Nanobody binding to the mitomycin resistance protein McrB

Target, McrB from Streptomyces lavendulae (possibly a single domain of the protein): MTSSDGSDLTTLVNVGRSVARYFERIGITEIAQLRDRDPVELYERMSAAFGQRLDPCLLDTVMSAVDQAEGLPARPWWHYTPERKRLLAGEGHDRAGGTAGEGTA

Starting nanobody: QVQLVETGGGLVQPGGSLRLSCTASGFYVISFAMNWVRQAPGKGLEWLSGIEKYSSTTYYADSVKGRFTISRDNAKNTLYLQMNSLQPDDTAVYFCARSLYPGIIALMKYWGQGTQVTVSS

The two are predicted to dock like this:
Amino acid sequence: MTSSDGSDLTTLVNVGRSVARYFERIGITEIAQLRDRDPVELYERMSAAFGQRLDPCLLDTVMSAVDQAEGLPARPWWHYTPERKRLLAGEGHDRAGGTAGEGTA
Amino acid sequence: QVQLVETGGGLVQPGGSLRLSCTASGFYVISFAMNWVRQAPGKGLEWLSGIEKYSSTTYYADSVKGRFTISRDNAKNTLYLQMNSLQPDDTAVYFCARSLYPGIIALMKYWGQGTQVTVSS
């Protein structure tokens, strides 16, 4: 429950202060809260909280953060970019939307 | 809540084909490793095939390699198992399961209810 080590999200690779604020906006403040979570669902909650679609590269970072919380190898965020682009291009209109952009939301 | 629902089972003659579907809700299938596992009558669980999260990388047990094909349709949030050249010893209940890594039954935390496949002349 209370963290005794590494509960600060910014200890995760690819997670700086600005990324941590996106997690905090949706009520995630500790690494343990990322376990068993779907990073696409988390990204959608973040986008809903801001009322707009966020930078697609944020999703890559969330994918990496969840992997790290599960104890999987820390991978650079760009490792996830090809699969994220395929997901968005797959035209799941009731999911992460159909537009891939580079930039901060 | 996480749910997995298998469909497409049934009775088929030896040498026949079936395609099983596993529709997921409560999560996106791209986000997790997904697996097919079967249990023949009176036997234990046998892992058959898996697909990695975030990638197209697939794995097969030797018993089904070349006959079965796993695939994933992310837009429909559905996992498939195409089964060809079915034989009577393929008769089993077939399950899809979500895991952290493909191929390790102990890591499969979420399972469907299964669909019966019966191969009989």

The site on McrB is mostly helical and rich in acidic residues. Its helices supply P39, V40, E41, E44, M63, D67, E70, Y80, E83, R84 and L87, while loops add D36, R37, D38 and L72. Numbering runs sequentially along each chain and follows no antibody scheme.

All structures and binding outcomes here are computed predictions about the interface, untested by experiment. Each candidate is made from the current lead and compared with it, beginning with the starting nanobody.

1. Q: In the binder's CDR2, K53 forms a salt bridge with target D67. What does K53Y do? A: The predicted effect is strongly negative. No reliable binding pose emerges, plausibly because a neutral aromatic ring cannot replace the charge pairing with D67.

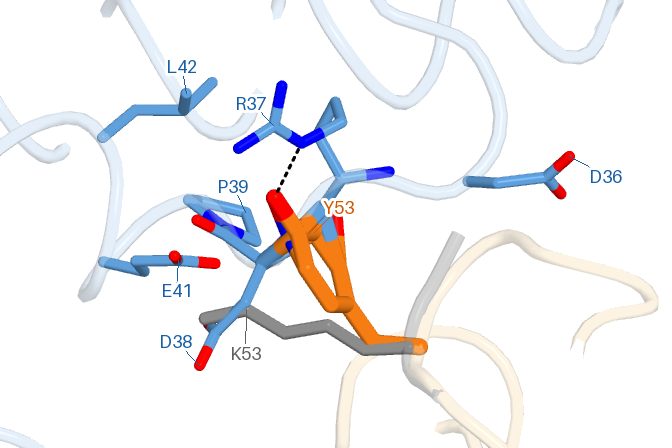
K53Y is shown near target D36, R37, D38 and P39, with the old binder laid onto the new pose, the old side chain gray, the new one orange and target residues blue. Throughout, dashed lines are the polar contacts of just the one model drawn; some don't hold up in repeat predictions, and the text doesn't count them.

2. Q: Binder S55, also in CDR2, only grazes target E83. How does S55G fare? A: This candidate is predicted to bind slightly worse. Glycine makes no steady contact, and although the binder gains packing on target P39, its Y54 leaves target E83 and its I30 leaves target L87. A more flexible loop may account for the small cost.

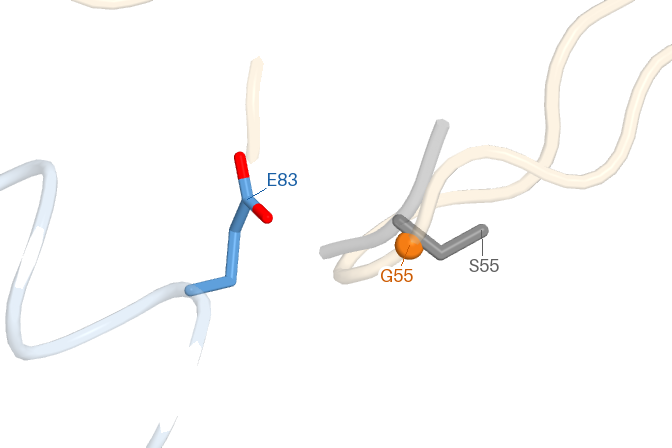
S55G is shown beside target E83.

3. Q: In CDR1, binder I30 rests against target L87. What follows from I30F? A: Predicted affinity is higher, and this candidate becomes the current lead. The pose shifts, with F30 reaching target V40, M63 and E83 as well as L87, and binder Y54 meeting target P39. The larger ring probably fills a mostly hydrophobic patch that isoleucine reaches only at its edge.

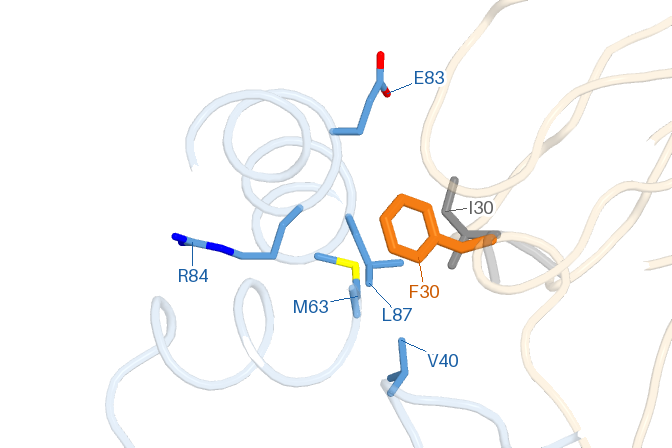
I30F is shown with target V40, M63, E83, R84 and L87.

4. Q: Binder R98, in CDR3, makes a salt bridge to target D36. What is the effect of R98H? A: The replacement is predicted to impair binding. H98 has no lasting contact, and binder Y28 loses its hold on target E44. Binder K109 pairs with D36 instead, apparently without making up the loss. Histidine is likely too short and too rarely charged to stand in for arginine.

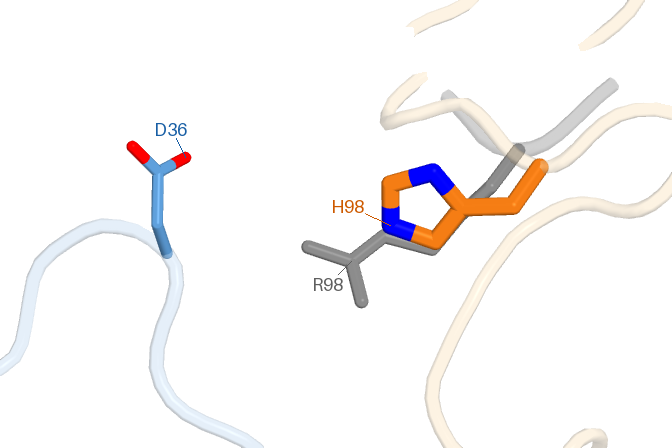
R98H is shown beside target D36.

5. Q: Binder F30 lies against target V40, M63, E83 and L87. How does F30R compare? A: It is predicted to bind far worse. The binder can no longer be placed with confidence. Although E83 offers a possible charge partner, the other three residues are hydrophobic, and burying a charged group among them is probably costly.

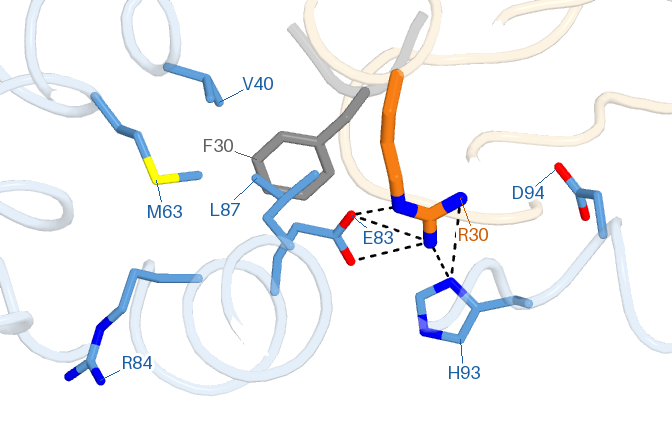
F30R is shown with target residues including V40, M63, E83 and L87.

6. Q: The current lead still has S55, in marginal contact with target E83. What happens with S55T? A: The predicted effect is positive, so T55 joins F30 in the current lead. In a shifted pose, threonine settles against E83, while binder L100 gives up a contact with target L72. The added methyl group may supply packing surface, and the branched side chain may also steady the loop.

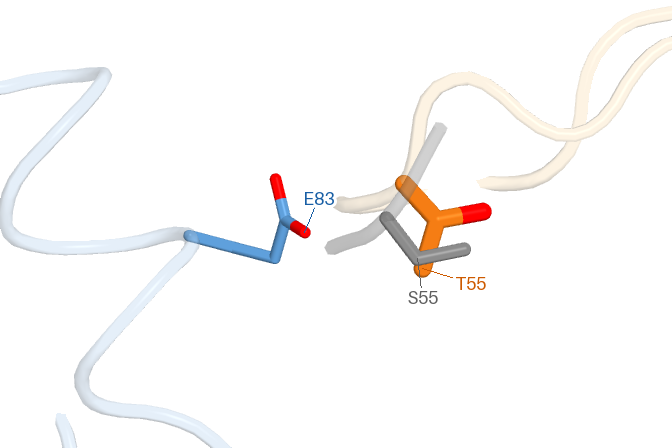
S55T is shown beside target E83.

7. Q: Binder K53 pairs with target D67. What does K53R, which keeps the charge, do? A: Predicted affinity is much lower. R53 still bridges to D67, but binder L100 displaces Y101 as the contact for target L72, and binder K109 comes close to the like-charged target R35. Charge alone seems insufficient here: arginine's broader tip may fit only by disturbing nearby contacts.

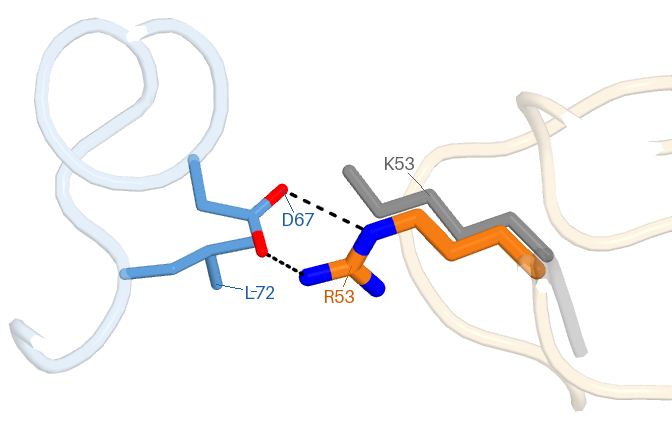
K53R is shown with target D67 and L72.

8. Q: In CDR3, binder Y101 leans on target L72. How does Y101H fare? A: Predicted affinity is essentially unchanged, and the current lead stays. H101 only brushes L72, and binder L100 loses target E70. In the shifted pose, binder framework residues S71 and R72 meet target H93, so gains and losses may roughly cancel.

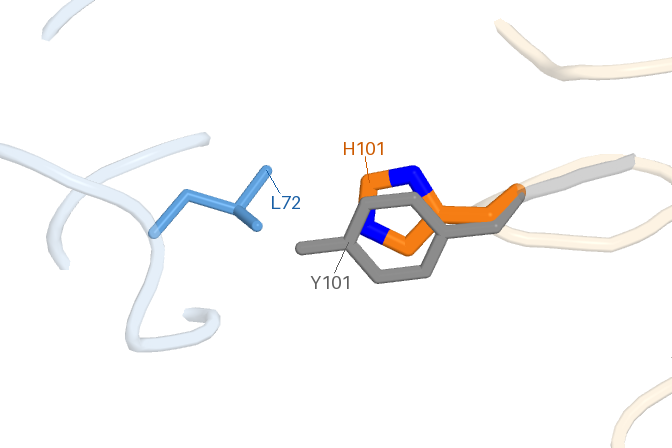
Y101H is shown beside target L72, with the old binder laid onto the new pose.

9. Q: Binder F30 contacts target V40, M63, E83 and L87, and binder T55 also touches E83. What comes of F30M+T55G? A: The pair is predicted to impair binding severely. The pose moves, M30 keeps three of those partners but loses V40, and G55 only skims target E83 and R86. Binder Y101 also leaves target L72. Less complete packing and a looser loop are plausible causes, though the two replacements' shares cannot be separated.

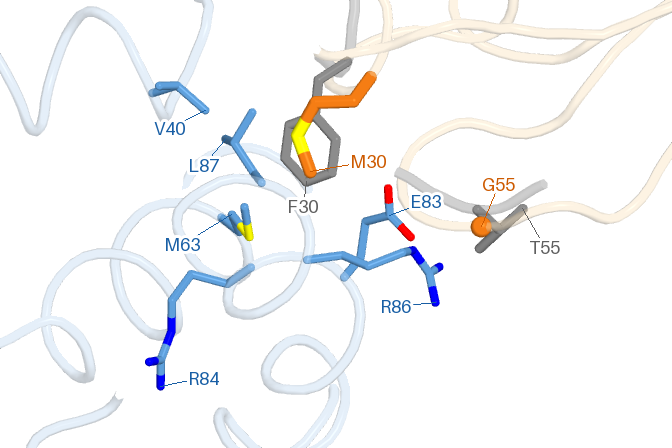
F30M+T55G is shown with target V40, M63, E83, R84, R86 and L87.

10. Q: Binder T55 sits against target E83, and binder L100, in CDR3, against target E70. What does T55N+L100Y do? A: This candidate is predicted to bind worse. N55 retains E83, while Y100 touches target V66 and E70 and hydrogen-bonds to the backbone of target R37. The pose shifts, and binder N74 loses target L87. The bulkier tyrosine may push the binder into a poorer position, but either replacement could be responsible.

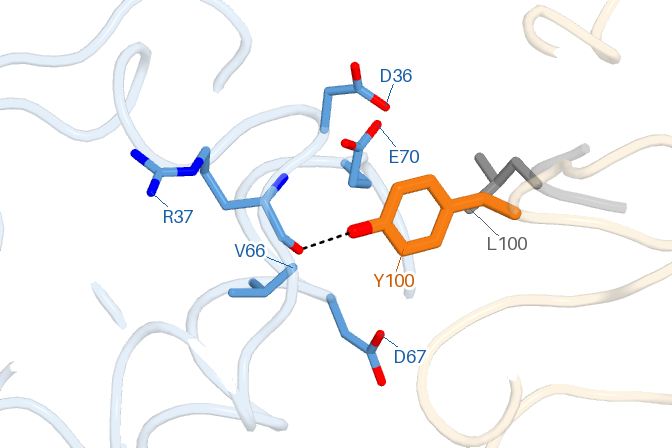
L100Y is shown with target D36, R37, V66, D67 and E70.

11. Q: With binder L100 resting on target E70, what is the effect of L100N alone? A: The predicted effect is negative. N100 hydrogen-bonds to E70, but the pose changes, and binder T55, N74 and Y110 lose interactions with target E83, L87 and D36, respectively. An exposed hydrogen bond competes with water and may be worth less than leucine's packing.

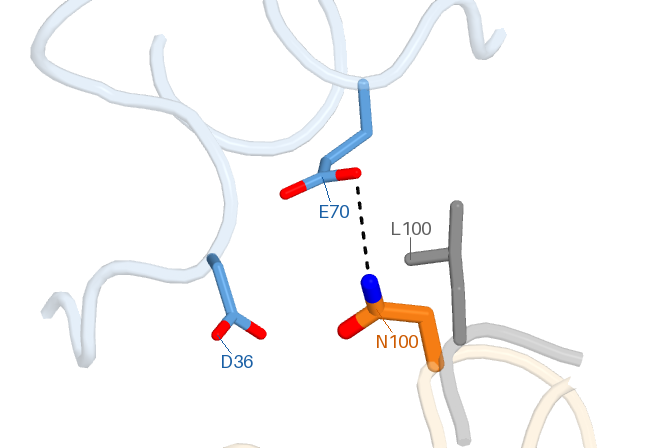
L100N is shown with target D36 and E70.

12. Q: In CDR1, binder S31 hydrogen-bonds to target D38 and touches target P39. How does S31F compare? A: Predicted affinity is far lower. No dependable pose is found. Phenylalanine removes the hydroxyl group and probably crowds a spot where the two proteins approach closely.

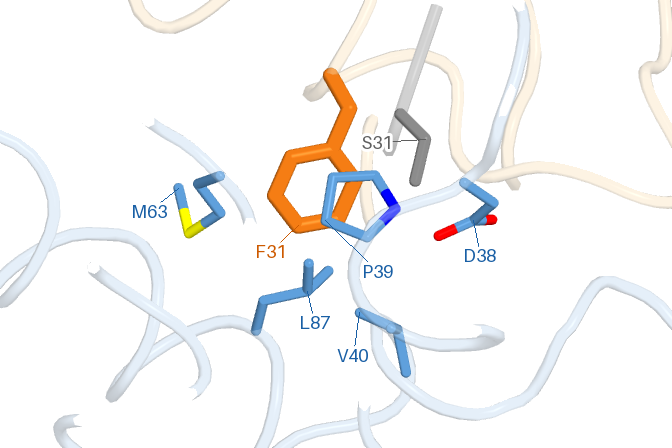
S31F is shown with target D38, P39, V40, M63 and L87.

13. Q: Binder R98 is salt-bridged to target D36. What follows from R98N? A: The replacement is predicted to impair binding greatly, and the binder's placement becomes uncertain. Asparagine, like histidine, lacks arginine's reach and steady positive charge, which suggests that this salt bridge anchors the complex.

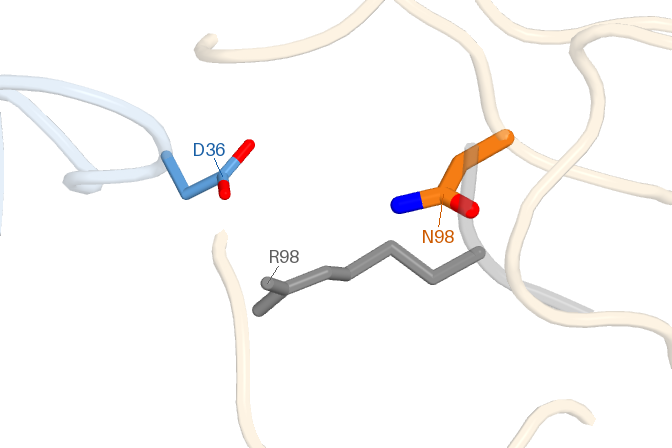
R98N is shown beside target D36.

14. Q: At the end of CDR3, binder Y110 hydrogen-bonds to target D36. What happens with Y110K? A: The predicted effect is about neutral, and the current lead keeps Y110. K110 hardly reaches D36, and binder L100 loses target E70, while binder F27 and N74 pick up target D38 and E91, respectively. The tyrosine's hydrogen bond appears dispensable, or else these new contacts offset its loss.

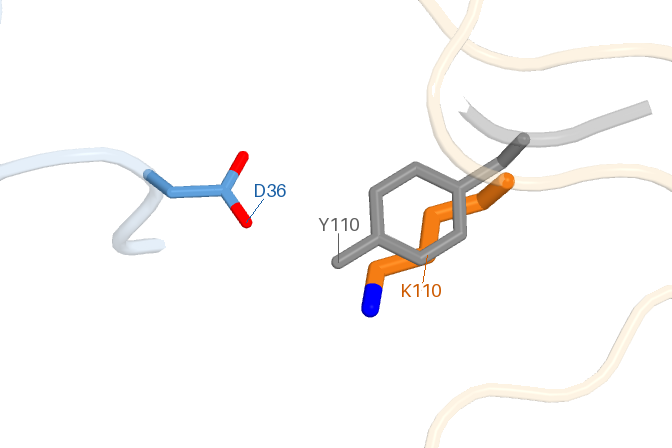
Y110K is shown beside target D36.

15. Q: In CDR3, binder Y101 contacts target L72, while binder L107 has no steady partner on the target. What does Y101H+L107E do? A: The pair is predicted to improve binding, and both replacements enter the current lead. H101 lies against L72, and E107 makes no steady target contact. Because Y101H alone changes little in the same background, the gain seems to depend on L107E, by itself or together with H101. The contacts do not explain it, though an effect on loop shape is possible.

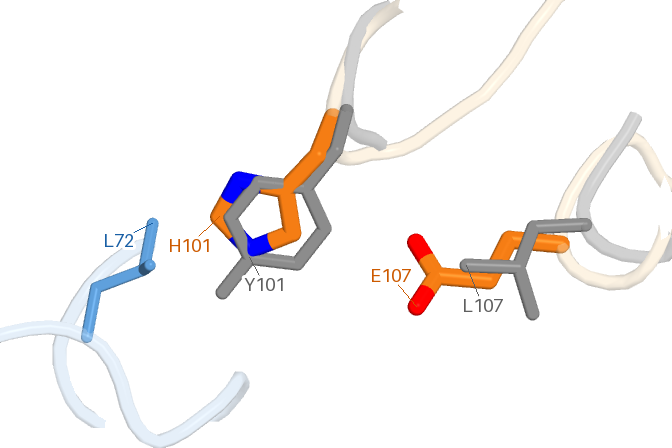
Y101H+L107E is shown with target L72.

16. Q: In CDR2, binder Y54 nestles against target P39, M63, Y80 and E83. How does Y54R fare? A: It is predicted to bind much worse. R54 forms salt bridges with target D67 and E83 and keeps M63 and Y80, but loses P39. Binder S31 also loses P39, and binder F30 and T55 lose E83. The tyrosine ring probably organizes this cluster in a way that extra charge pairs cannot replace.

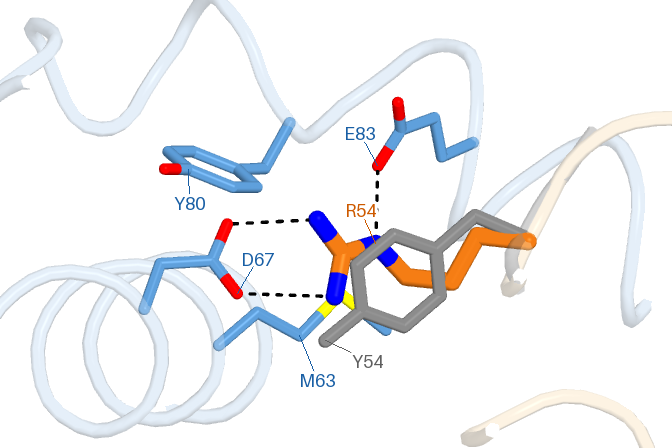
Y54R is shown with target M63, D67, Y80 and E83, with the old binder laid onto the new pose.

17. Q: Binder L100 lies alongside target E70. What is the effect of L100K? A: Predicted affinity is slightly lower. K100 forms a salt bridge with E70 and touches target D36, but the pose shifts and binder Y110 loses its hydrogen bond to D36. Lysine's long carbon chain may preserve much of leucine's packing, with the new charge pair not quite repaying the rearrangement.

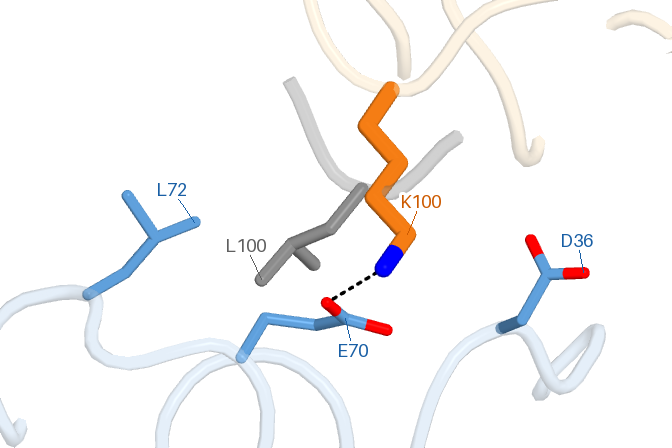
L100K is shown with target D36, E70 and L72.

18. Q: Binder Y54 spans target P39, M63, Y80 and E83. What comes of Y54H? A: The predicted effect is large and negative. H54 keeps M63 and hydrogen-bonds to E83, but reaches neither P39 nor Y80. As with arginine, binder F30, S31 and T55 each lose some packing. The position seems to need tyrosine's size and shape as well as a ring.

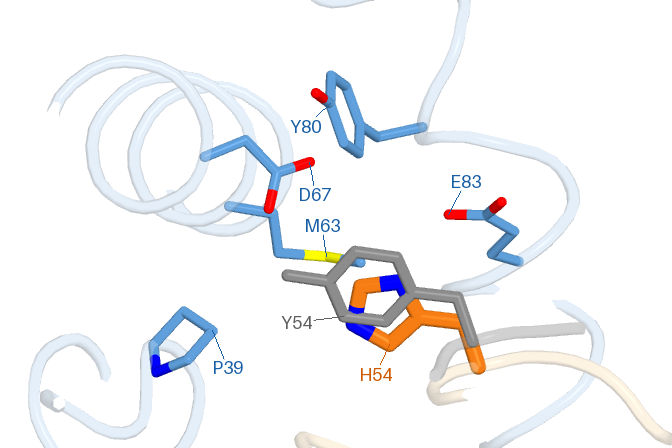
Y54H is shown with target P39, M63, D67, Y80 and E83.

19. Q: In CDR1, binder Y28 lies across target D38, V40 and E44, hydrogen-bonding to E44 and, through its backbone, to D38. Binder S31 hydrogen-bonds to D38 and touches target P39. What does Y28R+S31F do? A: This candidate is predicted to bind far worse, and it yields no convincing pose. S31F is similarly disruptive alone in an earlier lead, so it may be enough to explain the result. Y28R does not rescue it, and its own effect is unknown.

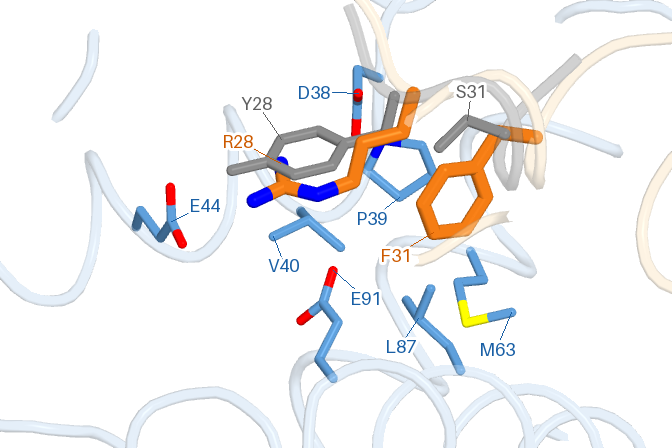
Y28R+S31F is shown with target residues including D38, P39, V40 and E44.

The best design overall is candidate 15, which carries I30F+S55T+Y101H+L107E. It is predicted to bind far better than the starting nanobody, and its interface is modelled with confidence.

Final sequence: QVQLVETGGGLVQPGGSLRLSCTASGFYVFSFAMNWVRQAPGKGLEWLSGIEKYTSTTYYADSVKGRFTISRDNAKNTLYLQMNSLQPDDTAVYFCARSLHPGIIAEMKYWGQGTQVTVSS

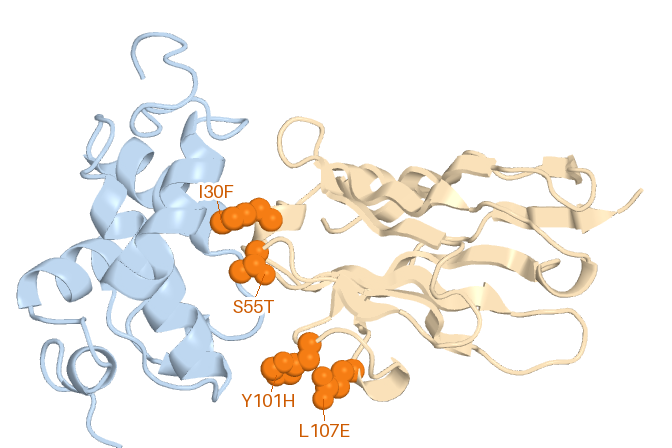
The whole final complex is shown with the target pale blue, the binder pale orange and the side chains that differ from the start as orange spheres.

What McrB wants from a binder, according to these predictions, begins with aromatic packing around target M63. They favor phenylalanine at binder position 30, reaching target V40 and L87, and tyrosine at 54, reaching target P39 and Y80. Beside these, they favor a small hydrogen-bonding serine at 31 for target D38 and threonine at 55 against target E83. Binder Y28 and F32 also contact D38, and framework N74 touches target L87, although none of the three is tested alone.

The predictions also favor two specific salt bridges, from binder K53 to target D67 and from binder R98 to target D36. Leucine is preferred at binder position 100, against target E70. Positions 101 and 110 are more tolerant, accepting histidine and lysine, respectively. Glutamate at 107 is favored alongside H101, despite having no steady target contact.

The predictions argue against bulk at binder position 31, glycine at 55, a smaller ring at 54, and shorter, neutral side chains at 98. Even arginine for lysine at 53 is disfavored. They give no support to adding positive charge simply because the site is acidic: arginine at 30 or 54 sharply lowers predicted affinity, and lysine at 100 or 110 brings no predicted gain.